Target, a thioredoxin family protein from Streptomyces (possibly one domain of a longer chain): MTATADLLAVTDADFEKEVIASPIPVLVEFTASWCSPCRMMLPVLTQLAAERAGALKVLTMDVESNPRTQSDYSVLAMPTLIGFRNGEPITSLVGAVSGLRLREHFAGLL
Starting binder, a nanobody: QVQLQESGGGLVQPGGSLRLSCAASGTSSLTYALGWYRQAPGKERELVASILIDDITAYAESVEGRFTISRDNVKNTLYLQMNSLKPEDTAMYYCRDGLRKSWGQGTQVTVSS

Here is the predicted structure of the unmutated complex.
């Protein structure tokens, strides 16, 4: 797992450990370096991660360096956000959204 | 022992339409991270349409507005409706159930040029 300045990253190598086997819910944002809307989501996701520290894991996954997991979840558009609970995806969202919309959509994780 | 079988490919004129089907057989249903890929000669496979949990769909820019992915959970079948076909759409088309790491055998789509 590779940390960024604001959010922790997950990779093909540690996805099972950090997401599937996580004892708390996980929100994964699939990103790419070319994705401007992904950069716009960074402050929104960083704030959510801080608010729910210990209760929710918020991770990023760069699809350019993690093709296996991108393929496993058929991720095409960026950003794609997938919420996991007990190792199972429970909902997803494509595209950048406001913090309010994000919290409403992923309320089942919160 | 999930097997995926694509069908519906063929030869069509530019501007035409085809509907591809991908049927799952065996003991398990299709999961919720499904996609259609295509591979033109000399090119890498590319994901052109996906359907995720809650039926969230996404499309490659080259096919958006022309292709529609859908699923029928009763028939355990994934579909790709392809309209306004172009010669550039000529390729072998594959369905994939990503969570099961399953591929089909492929179905050829040829748009005459």
């Amino acid at each position: 797992m590779t940390a960024t300045a604001d959010l922790l990253a997950v990779t093909d190598a540690d996805f099972e450990k950090e997401v599937i086997a996580s004892p708390i819910p996980v929100l994964v944002e699939f990103t790419a370096s070319w994705c401007s809307p992904c950069r716009m989501m960074l402050p929104v996701l960083t704030q959510l991660a801080a608010e729910r520290a210990g209760a929710l894991k918020v991770l990023t996954m760069d699809v350019e360096s993690n093709p296996r997991t991108q393929s496993d979840y058929s991720v095409l558009a960026m950003p794609t956000l997938i919420g996991f609970r007990n190792g199972e995806p429970i909902t997803s969202l494509v595209g950048a959204v406001s913090g309010l919309r994000l919290r409403e959509h992923f309320a089942g994780l919160l | 022992q999930v097997q995926l079988q694509e069908s519906g490919g063929g030869l069509v004129q530019p501007g035409g339409s085809l509907r591809l089907s991908c049927a799952a057989s065996g003991t398990s249903s299709l999961t919720y991270a499904l996609g259609w890929y295509r591979q033109a000669p000399g090119k890498e496979r590319e994901l052109v349409a996906s359907i995720l949990i809650d039926d969230i769909t996404a499309y490659a820019e080259s096919v958006e507005g022309r292709f529609t992915i859908s699923r029928d959970n009763v028939k355990n079948t994934l579909y790709l409706q392809m309209n306004s076909l172009k010669p550039e759409d000529t390729a072998m088309y594959y369905c994939r159930d990503g969570l099961r790491k399953s591929w089909g055998q492929g179905t050829q789509v040829t748009v005459s040029s």

Every structure and every ranking below was computed, and none of it was tested in an assay. Residues are numbered sequentially along each chain as shown.

The site on the target has two main parts. One runs from Ser71 to Ala77, where the end of a helix gives way to a loop. The other is the strand region from Pro89 to Val94. It is a mixed surface: Asp72 is acidic, several serines and a threonine offer polar partners, and Tyr73, Leu76, Pro89, Ile90 and Val94 offer hydrophobic ones.

In the starting model, all three CDRs of the nanobody take part. CDR3 handles the acidic corner, with Arg96 and Lys101 both forming salt bridges to the target's Asp72, while Leu99 pairs with it backbone to backbone. CDR2 lies along the strand region and the loop, and CDR1 reaches Tyr73, Ser74 and Pro89. In each round below, one substitution was made on the best design so far, called the reference.

The first round was Arg96Met in CDR3. Arg96 formed a hydrogen bond to the target's Ser71 and a salt bridge with its Asp72. The substitution ranked far worse, and the starting design stayed the reference. The prediction no longer placed the nanobody with any confidence, so there are no new contacts to read. Methionine has a similar reach but no charge, so the likely loss is the ionic partner for Asp72.

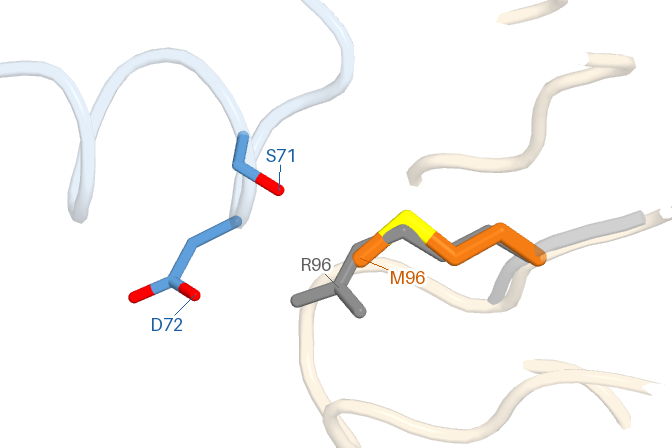
Arg96Met beside the target's Ser71 and Asp72, with the old side chain in gray, the new one in orange and the target's residues in blue. Throughout, dashed lines are the polar contacts of just the one model drawn; the discussion ignores those that don't recur across predictions.

Next came Tyr59His in CDR2. Tyr59 sat at the margin of the interface, only grazing the target's Leu76. The design ranked about the same, so the reference did not change. Histidine made the same glancing contact, which fits a position where the side chain has little to do with the target.

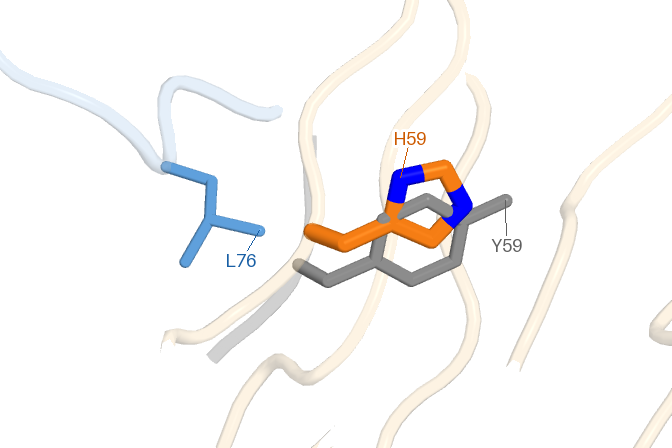
Tyr59His near the target's Leu76.

The third round was Ile56Gln, also in CDR2, where Ile56 made a hydrophobic contact with the target's Val94. This version ranked better and became the new reference. Gln56 was modelled against Ser92, Leu93 and Val94, and its side chain formed a hydrogen bond to the backbone of Val94. Nearby, Ala58 also picked up a contact with the target's Ala77. A plausible reason for the gain is that glutamine can hydrogen-bond to the strand's backbone, which isoleucine's side chain cannot do.

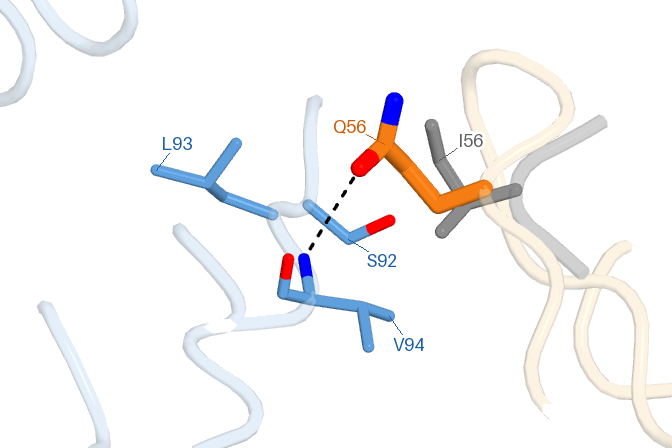
Ile56Gln beside the target's Ser92, Leu93 and Val94.

Leu52Ile followed, with Gln56 in place. Leu52 rested against the target's Ser74. The substitution ranked better, and it too was carried forward. Ile52 kept Ser74 and added Ser92, while the neighboring Ile53 gained contact with Pro89. The two side chains are equally hydrophobic and the same size, so the difference probably lies in shape: isoleucine branches closer to the backbone and may fill this spot better.

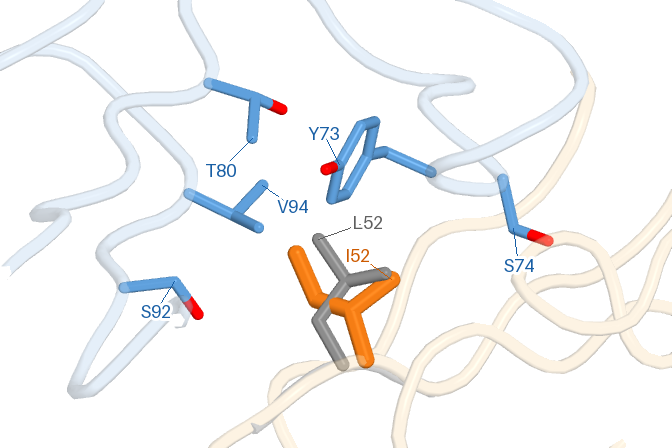
Leu52Ile among the target's Tyr73, Ser74, Thr80, Ser92 and Val94.

The fifth round moved one residue along, to Ile53Gln. Ile53 lay against the target's Pro89, Ile90, Thr91 and Ser92, and its backbone hydrogen-bonded to Ser92. The result ranked far worse, and the reference was kept. No trustworthy placement came out of the prediction. A polar side chain probably suits this partly hydrophobic patch less well than isoleucine does.

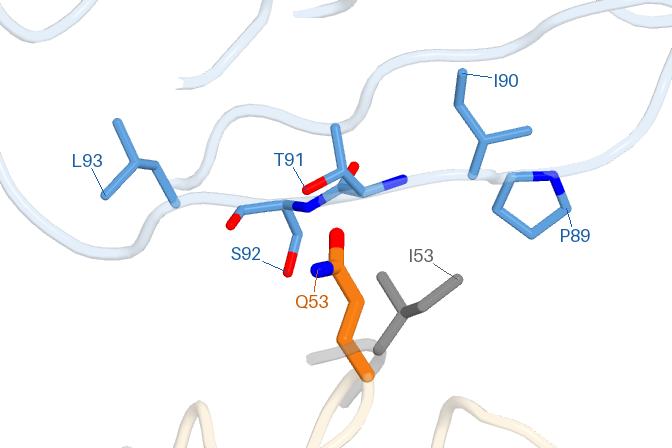
Ile53Gln, laid onto the earlier design's pose, near the target's Pro89, Ile90, Thr91, Ser92 and Leu93.

The same position was then changed to tyrosine, Ile53Tyr, starting from the same set of contacts. It also ranked far worse, leaving the reference as it was. This time the complex could be read: Tyr53 still touched Ile90 and Thr91 and kept the backbone hydrogen bond to Ser92, but its packing on Pro89 and Ser92 was gone. Asp54 lost its hydrogen bond to the backbone of Ser92, and Gln56 lost its contact with that residue. The larger aromatic ring may simply be too big to sit here without disturbing its neighbors.

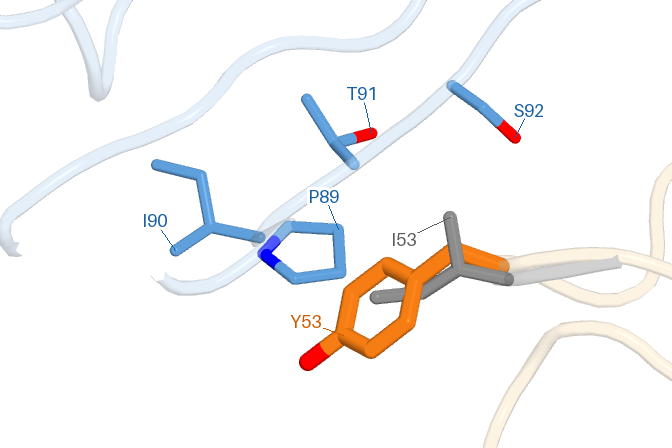
Ile53Tyr beside the target's Pro89, Ile90, Thr91 and Ser92.

Round seven was Ala58Phe in CDR2. Ala58 is a small residue resting on the target's Leu76 and Ala77. The phenylalanine version ranked far worse and was dropped. Its predicted placement was too uncertain to interpret. Phenylalanine is much larger than alanine, and a lack of room is the likeliest explanation, even though the surroundings are hydrophobic.

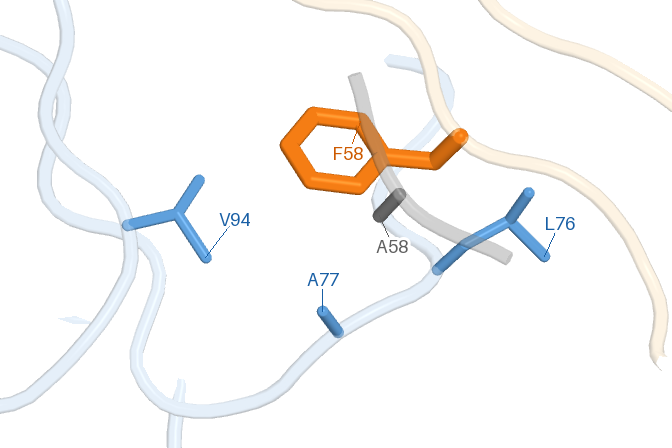
Ala58Phe near the target's Leu76, Ala77 and Val94.

Gly35Ile, in CDR1, was next. Gly35 has no side chain and made only a slight contact with the target's Ser74. The substitution ranked far worse, so the reference stood. Here again the model gave no reliable arrangement of the two proteins. Adding a bulky side chain where there had been none may have crowded the interface.

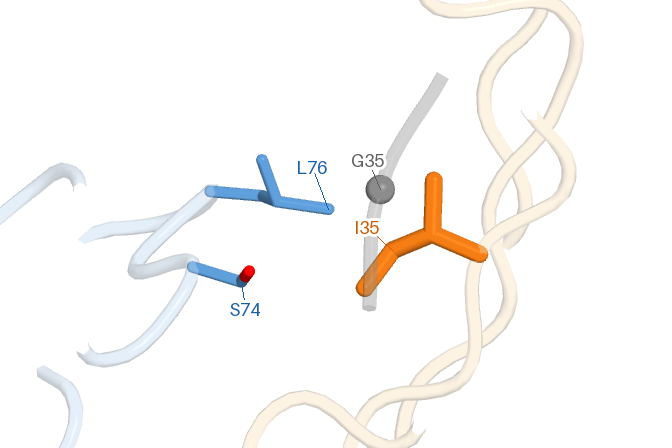
Gly35Ile near the target's Ser74 and Leu76.

The ninth round returned to position 56 with Gln56Tyr. The glutamine touched the target's Ser92, Leu93 and Val94 and hydrogen-bonded to the backbone of Val94. Tyrosine ranked far worse, and Gln56 stayed. Tyr56 kept all three packing contacts and added His105, and the binder's Tyr37 gained a hydrogen bond to the target's Ser71. What disappeared was the hydrogen bond to Val94's backbone. That loss may have mattered, but the contacts alone do not account for so large a drop.

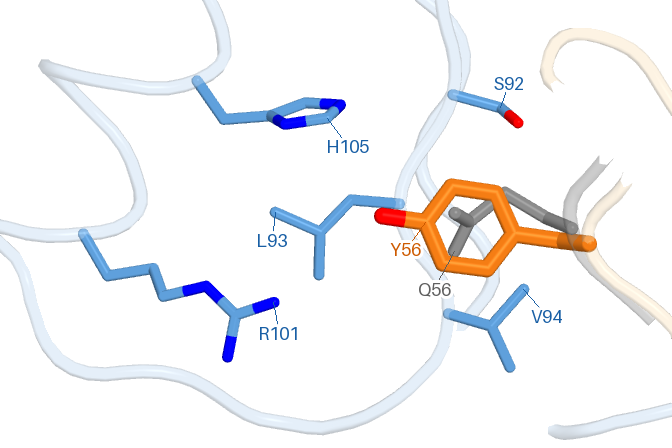
Gln56Tyr near the target's Ser92, Leu93, Val94, Arg101 and His105.

Ser50His came tenth. Ser50, in CDR2, sat against the target's Ser74, and its side chain hydrogen-bonded to that residue's backbone. The histidine version ranked far worse, and the reference was unchanged. The prediction gave no dependable pose. Histidine can also form hydrogen bonds, so its greater size is the more likely problem.

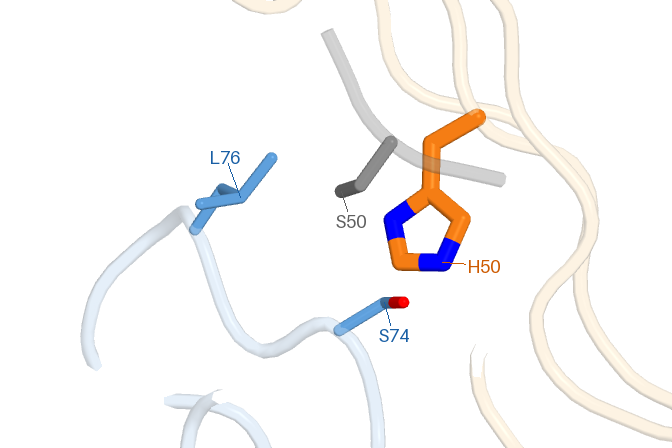
Ser50His near the target's Ser74 and Leu76.

Then came Leu34Ile in CDR1, a change between two hydrophobic residues of equal size. Leu34 made only a light contact with the target's Ser74. The design ranked far worse, and leucine was retained. Ile34 made the same light contact as before, so nothing at the interface explains the result.

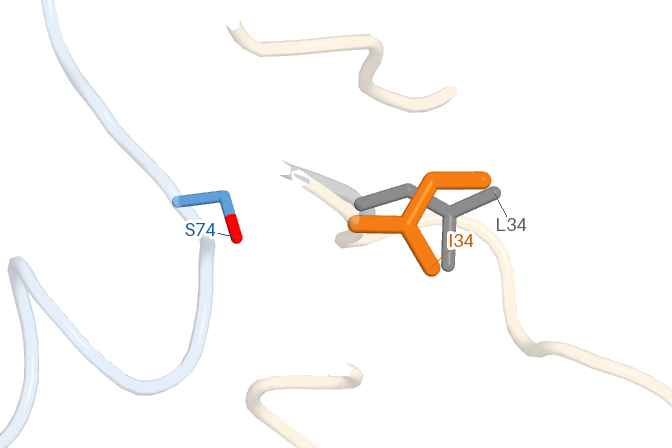
Leu34Ile beside the target's Ser74.

Position 59 came up again as Tyr59Trp, with the tyrosine still only brushing the target's Leu76. It ranked worse, though not by the widest margin seen, and was not kept. Tryptophan touched Leu76 just as lightly. The contacts do not show why it fared worse than tyrosine.

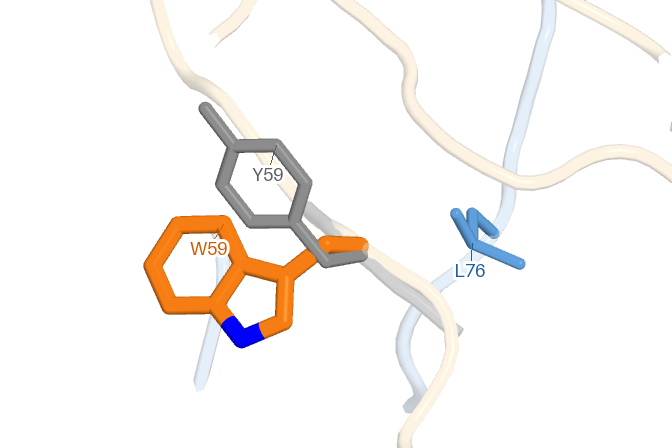
Tyr59Trp near the target's Leu76.

The thirteenth round was Asp54Thr in CDR2. Asp54 packed on the target's Thr91, hydrogen-bonded to it, and formed a second hydrogen bond to the backbone of Ser92. The substitution ranked far worse, and the aspartate stayed. Thr54 made only faint contact with Ile90 and Thr91, with neither hydrogen bond. Gln56 also lost its packing on Leu93 and Val94, and Ala58 its contact with Ala77. Threonine is shorter and uncharged, and it probably could not replace aspartate's hydrogen bonds.

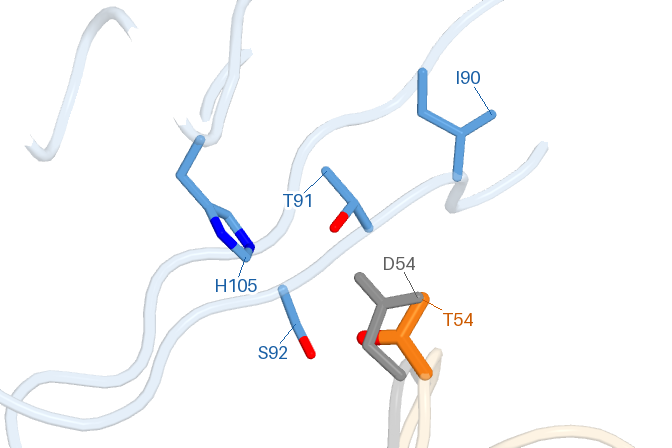
Asp54Thr near the target's Ile90, Thr91, Ser92 and His105.

Ala33Phe, in CDR1, followed. Ala33 rested on the target's Tyr73, and its backbone hydrogen-bonded to Ser74. The phenylalanine version ranked better and became the reference. Phe33 kept both of those interactions and also packed on Ile82 and Pro89. Leu34 gained a backbone hydrogen bond to Ser74, while Ile53 gave up its contact with Pro89. The likely benefit is a larger hydrophobic surface set against Tyr73, Ile82 and Pro89.

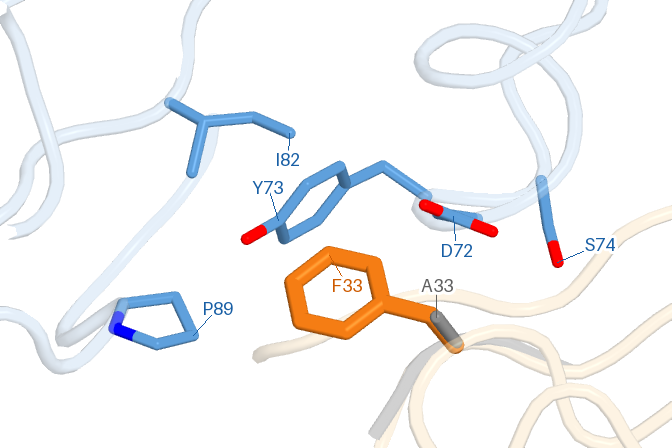
Ala33Phe among the target's Asp72, Tyr73, Ser74, Ile82 and Pro89.

With Phe33 in place, Gly35Arg was tried. Gly35 still made no more than a slight contact with the target's Ser74. This one ranked far worse, and the glycine was kept. No confident placement emerged. Arginine is long as well as charged, and its bulk may again be the difficulty.

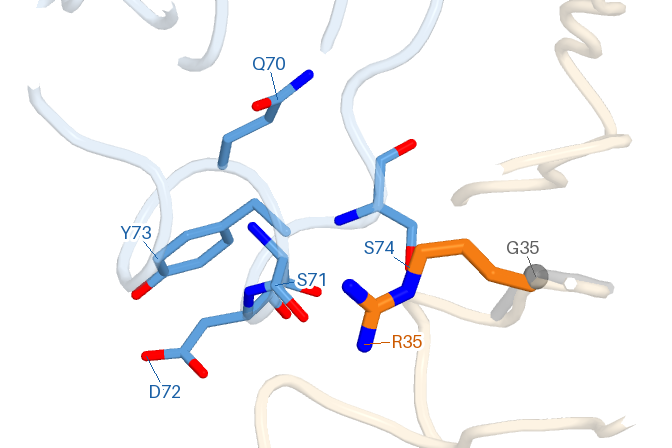
Gly35Arg, laid onto the earlier design's pose, near the target's Gln70, Ser71, Asp72, Tyr73 and Ser74.

The sixteenth round repeated Gly35Ile, now alongside Phe33. Glycine's contact with Ser74 was as slight as before. The substitution again ranked far worse, and the reference held. As in the earlier attempt, the model could not settle on a pose. The larger residue at position 33 had not made isoleucine acceptable at 35, which is consistent with a need for a very small residue there.

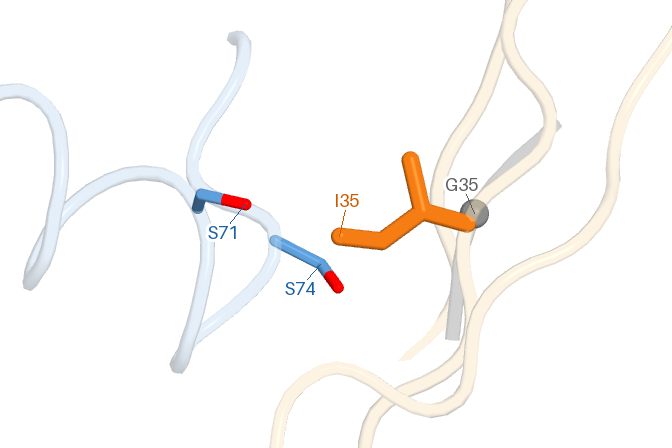
Gly35Ile, laid onto the earlier design's pose, near the target's Ser71 and Ser74.

That was the last round. The best design carries three substitutions, Ile56Gln, Leu52Ile and Ala33Phe, and it ranked far better than the starting nanobody, with a confidently predicted interface.

Final design: QVQLQESGGGLVQPGGSLRLSCAASGTSSLTYFLGWYRQAPGKERELVASIIIDDQTAYAESVEGRFTISRDNVKNTLYLQMNSLKPEDTAMYYCRDGLRKSWGQGTQVTVSS

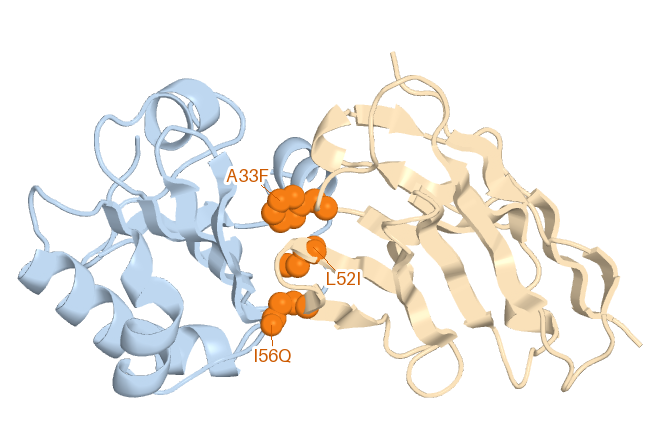
The whole final complex, with the target in pale blue, the binder in pale orange and the side chains that differ from the start as orange spheres.

What does this target want from a binder? At the acidic corner around Asp72, the predictions favor positive charge. Replacing Arg96 with uncharged methionine was very costly, and Lys101 makes a second salt bridge there, although it was never varied. Against Tyr73, Ile82 and Pro89, they favor a large aromatic at position 33, at least over alanine.

Along the strand region, each CDR2 position has its own requirement. Position 53 favored isoleucine over both a polar and an aromatic replacement. Position 54 favored aspartate, with its hydrogen bonds to Thr91 and Ser92. Position 56 favored glutamine, which hydrogen-bonds to Val94's backbone, over isoleucine and tyrosine. At position 52, isoleucine was preferred to leucine, a reminder that shape can count even when size and polarity match.

Near the loop from Ser74 to Ala77, the predictions favor small residues: serine at 50, alanine at 58 and glycine at 35. Every larger side chain tried at those three positions ranked far worse. Position 34 favored leucine for reasons the contacts do not reveal. Position 59 touches little, yet it was not indifferent: histidine was tolerated and tryptophan was not. The main things to avoid are bulk beside the loop, loss of charge opposite Asp72, and loss of the hydrogen bonds along the strand. Most of these positions saw only one or two alternatives, so these are predicted preferences rather than firm rules.